Designing a minibinder against a CBS domain-containing protein

How do you cover a greasy patch on a protein while satisfying the charged and polar groups around it? That was the problem posed by our target, a CBS domain-containing protein from Sulfolobaceae. Its largely helical site set methionine, phenylalanine and leucine beside lysine, arginine, aspartate and asparagine. All the complexes here were modeled, and all the binding outcomes were predicted rather than measured.

The target, possibly one domain of the full protein: MKLKDVFNNTRPIRIARHTSLSEALERMDKQGVKFALIVDDSKGEEIIGIVTRSIILSSLGKGISQNEPVSKVMIKNVITINGEEDLIDTFMFMMKNNITHLLAINENGKIIGVVTLRDVLSAINKECERDID

The starting minibinder, 93 residues long: RRRRFRITIRRFRDENGDPIIIVIIENEETGDPLTLIFRFSDNDDDDPYIYVYARSSKNGDEFVFVIRLEEDDDAEELIRLMLRAFILLFERQ

This is the structural model for those sequences.
Amino acid sequence: MKLKDVFNNTRPIRIARHTSLSEALERMDKQGVKFALIVDDSKGEEIIGIVTRSIILSSLGKGISQNEPVSKVMIKNVITINGEEDLIDTFMFMMKNNITHLLAINENGKIIGVVTLRDVLSAINKECERDID
Amino acid sequence: RRRRFRITIRRFRDENGDPIIIVIIENEETGDPLTLIFRFSDNDDDDPYIYVYARSSKNGDEFVFVIRLEEDDDAEELIRLMLRAFILLFERQ
């Protein structure tokens, strides 16, 4: 069972690194997405981080100003993984490296989406349910 | 495919009232245990989290990591999913 088999091709939105927390949250809510890829504005489209709705809300709750840039609170260590990876191997990799979010890519380097530890765990559980039959 | 595991689950609360769940998974052929400890914390202004400790007595591997609970997460469901994944990982070794 492979990582690519377990999520839709719905892409996260892209948000410039200097976008405020309040604007980022608003755009994510309007688009109905849980994740945003934080990019450098220099047209390079380089992904420098990931934010979630929960990261933004937690930051605001801790007193970080809604006017601060998303780059202040983003997950900075963006780790990519090939969509062909085995799910159990992916779980072990995430556990050993204390990683909860991965950027999944296909063999052409195209972004498939963001994979969370929860996504991996849920997919493993669904595979076991099929085997029960 | 014919592997048998004994699973023992103990539930406690620490001195602050936070839940602790200890799961011991033993391969009945070898007796080698995998010990999992889950501690849920939701008693301050910080985000709720699950502290996870895992130890394999077979090779002494230890894993410690912390999972921040997202807005819609159900901690017990997440723990159940992790338990299943650790069992499968343990089976592969």

At the outset, a binder helix lay against target I88, F91 and L121, while a binder strand covered target M95 and L117. A script chose the replacements, and each variant was made from, and compared with, the best design so far, which I will call the working design.

1. With D73E and M82L engineered into the binder, the target was predicted to find it a tighter partner. E73 kept the salt bridge to target R118 and also lay against that residue, while L82 reached target F91 as well as L121. Either gain could have helped, and both replacements entered the working design.

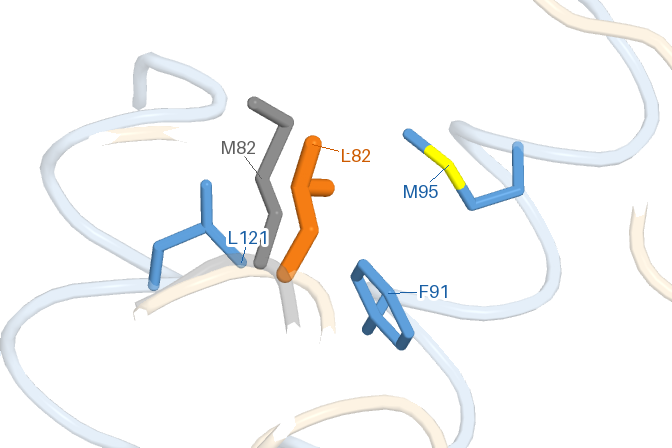
M82L beside target F91, M95 and L121, with the old side chain gray, the new one orange and the target's residues blue. Dashes in these pictures mark polar contacts in a single prediction; the description keeps to bonds found in a majority of the models.

2. The D47S, L82Y and R84H changes hurt predicted binding badly. S47 lost a faint contact with target K62, but Y82 added target M95, and H84 hydrogen-bonded to target N125 and reached C128. Perhaps tyrosine's bulk and hydroxyl suited the nonpolar patch poorly; binder I67 also lost target L117.

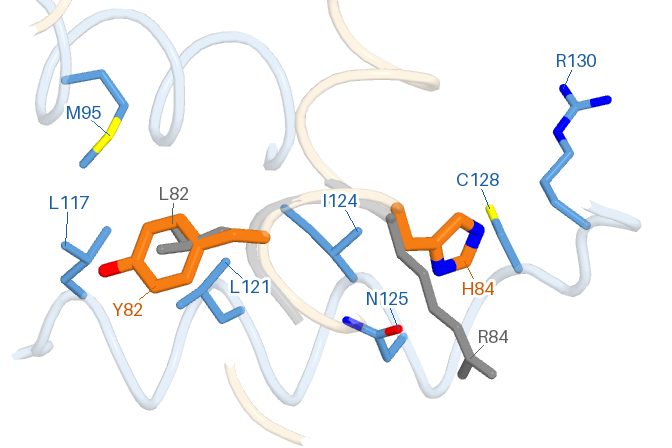
L82Y and R84H among target M95, L121, N125 and C128.

3. As far as modeled binding went, D47E with F86Y was highly detrimental. E47 gained a salt bridge to target K62, but Y86 held only target F91, where phenylalanine had also covered M95. The added hydroxyl may have been costly to bury.

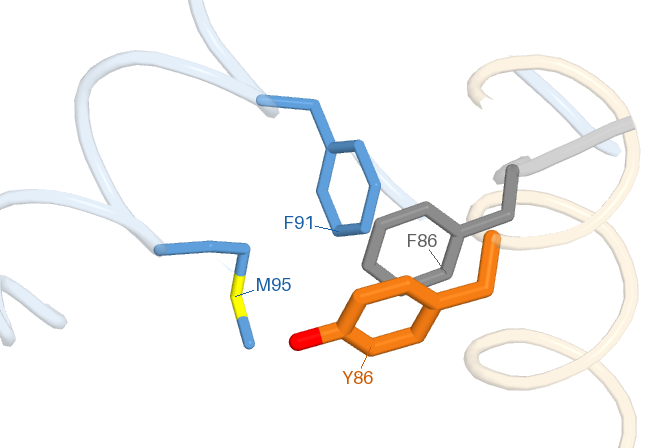
F86Y beside target F91 and M95.

4. Swapping in F65T and Q93E left an about equally good binder, by prediction. T65 gave up target L117 but kept M95 and N98, hydrogen-bonding to the M95 backbone, while E93 lost only a glancing contact with target M92. An aromatic ring seemed dispensable at binder position 65, though neither replacement was kept.

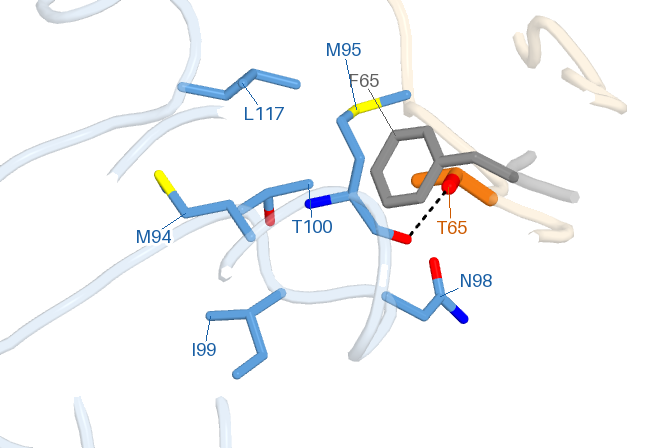
F65T near target M95, N98 and L117.

5. In the model, D47S, R84I and L89I appeared to leave the binder worse at binding. S47 slipped away from target K62, and I84 added target C128 to N125. I89 kept target F91 and M92 but lost I88, possibly because isoleucine branches closer to the backbone than leucine.

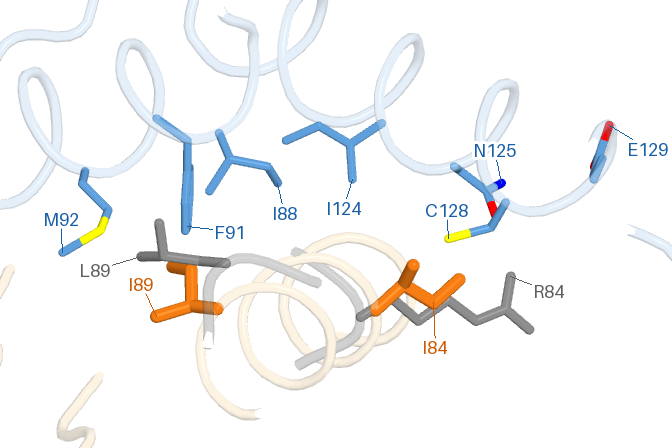
L89I and R84I with target I88, F91, M92, N125 and C128.

6. The E73N and F86E variant was predicted to engage the target far less strongly than the working design did. It could not be placed reliably, so its contacts were unknown. Plausibly, it suffered from losing the charge paired with target R118, from putting a carboxylate against target F91 and M95, or from both.

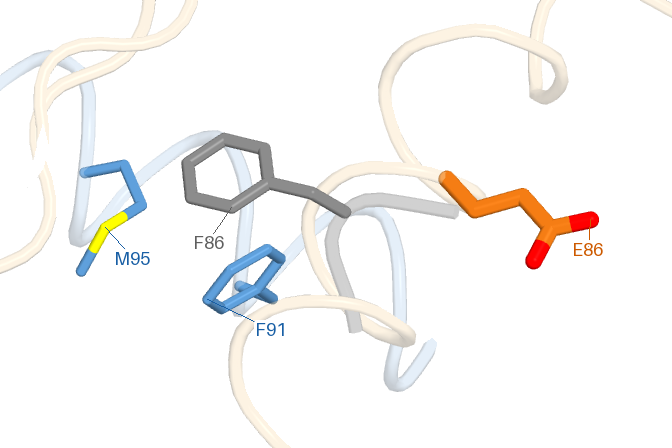
F86E laid onto the earlier design's pose, beside target F91 and M95.

7. Given L69E and R84L, the binder became a looser partner in the prediction. L84 added target C128 to N125, but E69 lost leucine's light touch on target R118. The neighboring binder R68 also lost its backbone hydrogen bond to that arginine, which may have mattered more.

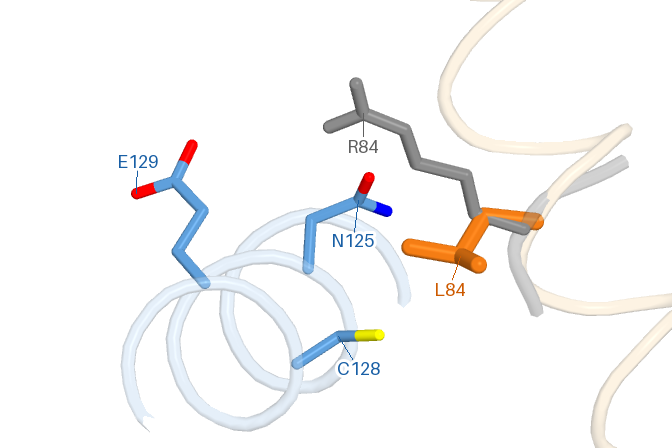
R84L near target N125, C128 and E129.

8. The R68K, L69M and R92F changes hurt computed binding severely. K68 kept the backbone hydrogen bond to target R118 and escaped the like charge of target K62, while M69 still only grazed R118. F92, however, forfeited the salt bridge to target D86 and most of the contact with I88, making it the likeliest culprit.

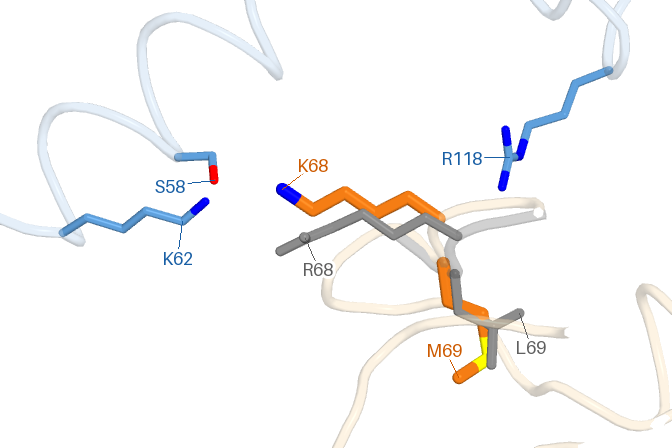
R68K and L69M with target S58, K62 and R118.

9. For predicted binding, D47N with E70G was detrimental. N47 no longer brushed target K62, and G70 scarcely reached target R118, against which the glutamate had rested. Removing acids near these basic residues probably reduced electrostatic attraction.

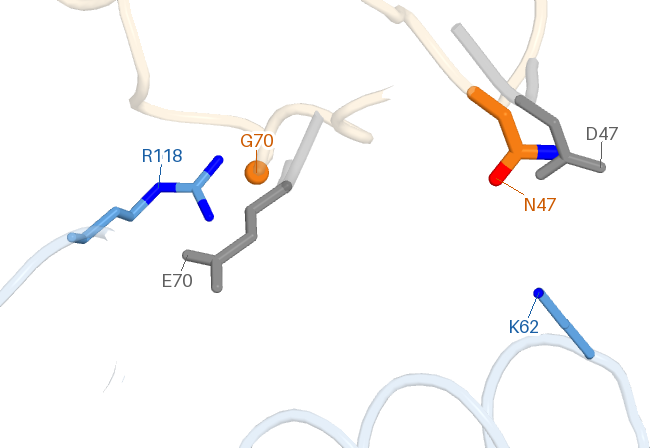
E70G and D47N near target K62 and R118.

10. Swapping in E70Q and A85L was expected to leave a much weaker binder. No trustworthy arrangement of the complex emerged. Alanine had sat against target F91 and I124, where leucine may not have fitted, although the charge beside target R118 was removed too.

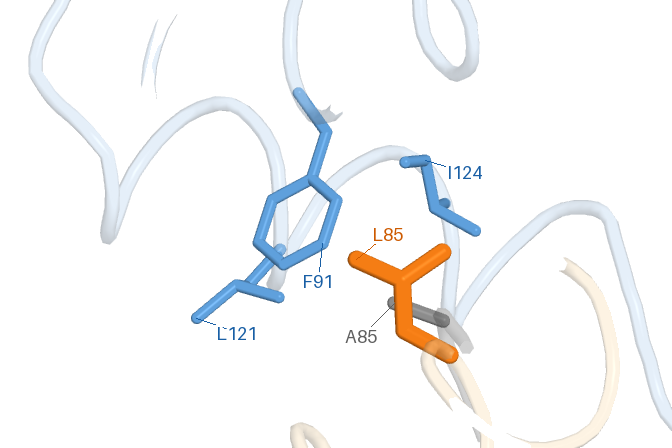
A85L among target F91, L121 and I124.

11. In the model, F65Y and A85Y appeared to make the binder far worse at binding. Its placement was again uncertain. Binder F65 had covered target M95, N98 and L117, and a hydroxyl there might have interfered, but a second large side chain faring badly at position 85 suggested crowding against target F91 and I124.

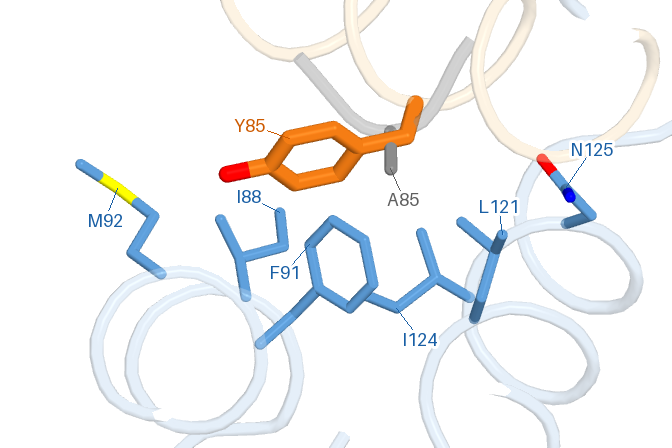
A85Y among target I88, F91, L121 and I124.

12. The F86I and R92H variant engaged the target far less strongly than the working design, according to the calculation. Without a dependable structure, we can reason only from the old contacts. The binder gave up both the ring against target F91 and M95 and the arginine paired with target D86.

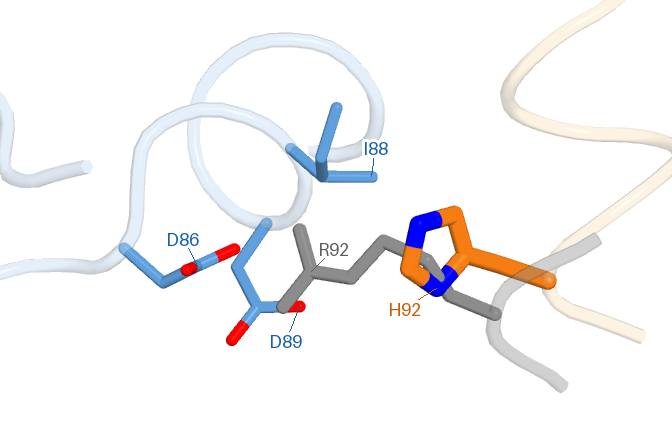
R92H beside target D86, I88 and D89.

13. With E70A and L89I built in, the target was predicted to find the binder a much looser partner. A70 hardly reached target R118, and I89 again lost target I88. Binder F65, L81 and F86 also lost target N98, L121 and M95, respectively, suggesting a disturbance across the interface.

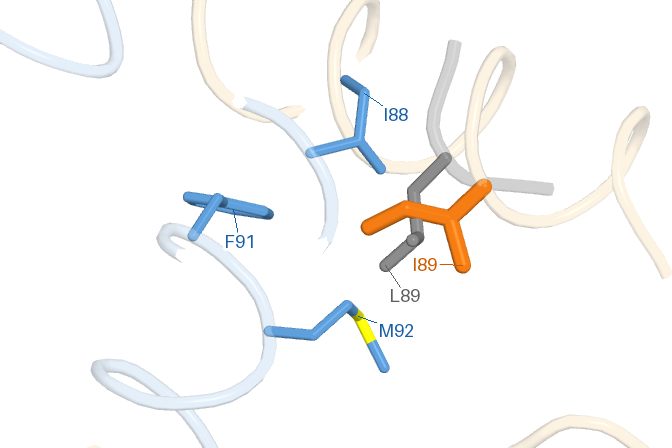
L89I beside target I88, F91 and M92.

14. The V66T and L89N changes helped predicted binding. Where valine had only skimmed target N98, T66 made a backbone hydrogen bond, and nearby binder F65 and I67 gained target M94 and T100, though I67 left L117. N89 released target F91 but kept M92 and, unlike isoleucine, I88. A better-seated strand may explain the gain, but neither replacement was tested alone. Both joined the working design.

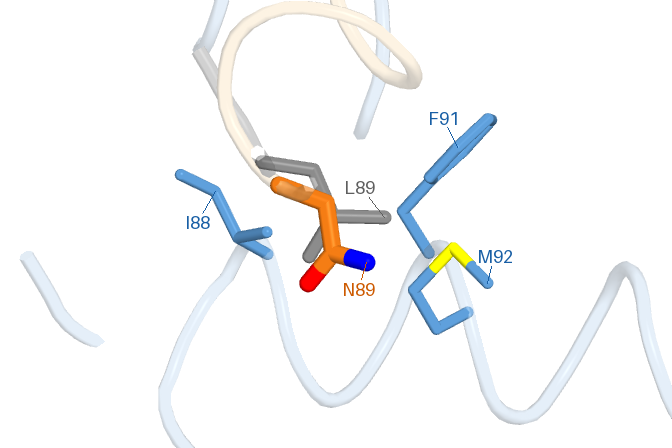
L89N beside target I88, F91 and M92.

15. As far as modeled binding went, the combination of L36I, F63H and F65L was beneficial. Binder position 36 made no lasting target contact either way. H63 kept target M95 and K96 but left M92, while L65 kept target M95 and N98 and traded M94, T100 and L117 for I99. The smaller side chains may have let the binder settle differently, since its D47 now bonded to target S58 and K62, and its I67 regained target L117. All three were carried forward.

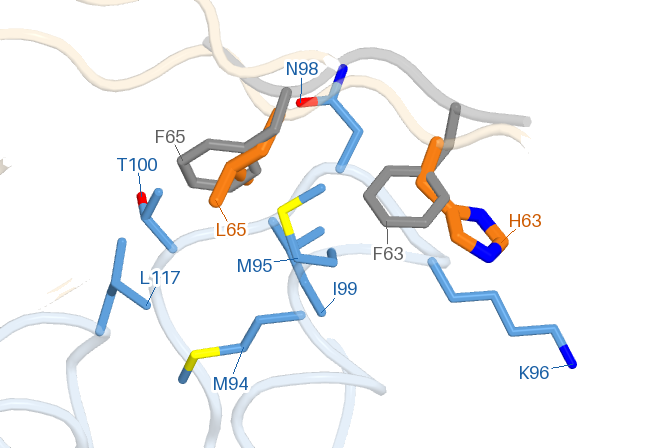
F65L and F63H with target M95, K96, N98 and I99.

16. Swapping in H63Y and L78G left a far weaker binder in the prediction. Y63 added target M92, but G78 lost most of leucine's contact with target R118, and the polar bonds from binder D47 and T66 disappeared. Glycine may have destabilized the helix, or tyrosine displaced the strand.

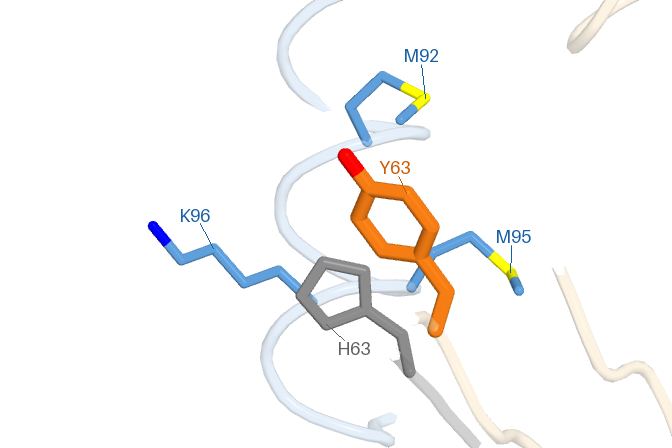
H63Y near target M92, M95 and K96.

17. In the model, A54S and R84K appeared to leave binding about where it was. S54, like alanine, merely grazed target M95, and K84 reproduced arginine's hydrogen bond to target N125 and its contact with C128. The working design stayed unchanged.

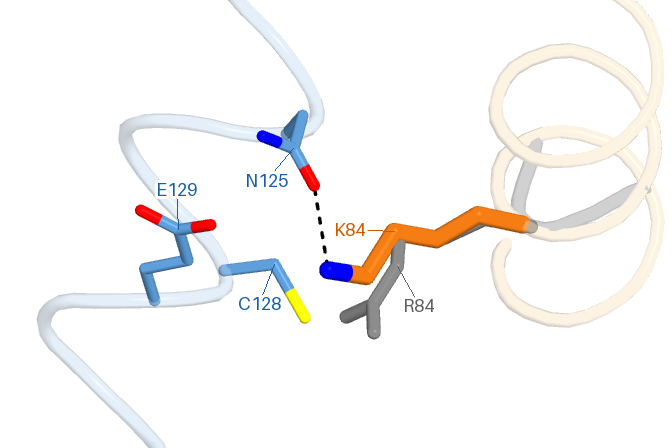
R84K near target N125, C128 and E129.

18. The V64R and R84K variant was predicted to engage the target about as strongly as the working design did. R64, like valine, made only marginal contact with target M95 and N98, and K84 again preserved the contacts with target N125 and C128. Neither was adopted.

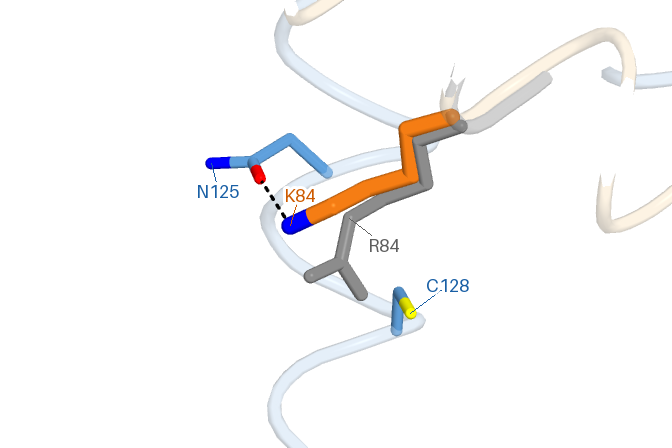
R84K beside target N125 and C128.

The best design was therefore variant 15, carrying L36I, F63H, F65L, V66T, D73E, M82L and L89N. It was predicted to bind far better than the starting design, and its interface was modeled with confidence.

Its sequence: RRRRFRITIRRFRDENGDPIIIVIIENEETGDPLTIIFRFSDNDDDDPYIYVYARSSKNGDEHVLTIRLEEDEDAEELIRLLLRAFILNFERQ

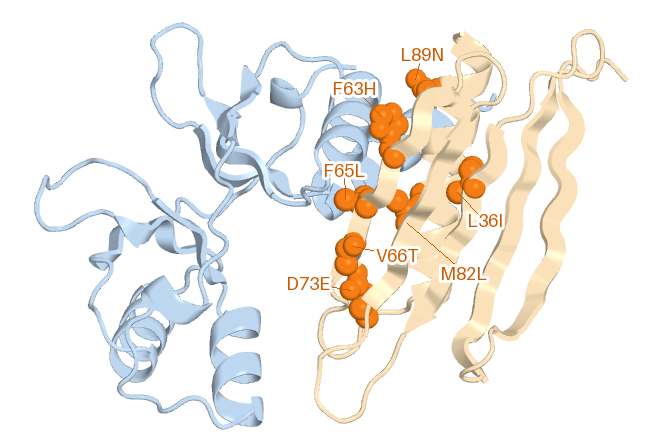
The whole final complex, with the target pale blue, the binder pale orange and the side chains that differ from the start as orange spheres.

So what did this target want? Because replacements always came in groups, the lessons for single positions are inferences. The predictions favored a closely fitted nonpolar helix face over target F91, M95 and L121, with leucines at binder positions 81 and 82, a small alanine at 85 and phenylalanine at 86. At binder position 89, they favored side chains that still reached target I88, as asparagine and leucine did. Along the strand, they favored the moderately sized binder H63 and L65 against target M95, with backbone hydrogen bonds from binder T66 and R68 to target N98 and R118.

Around that core, the predictions favored complementary charges: binder D47 facing target K62, binder E70 and E73 near target R118, and binder R92 facing target D86 and D89. Arginine and lysine served about equally at binder position 84. What they disfavored in the binder was glycine at 78, tyrosine at 82, bulk at 85, isoleucine at 89, any tested departure from F86, and stripping the charges from the rim.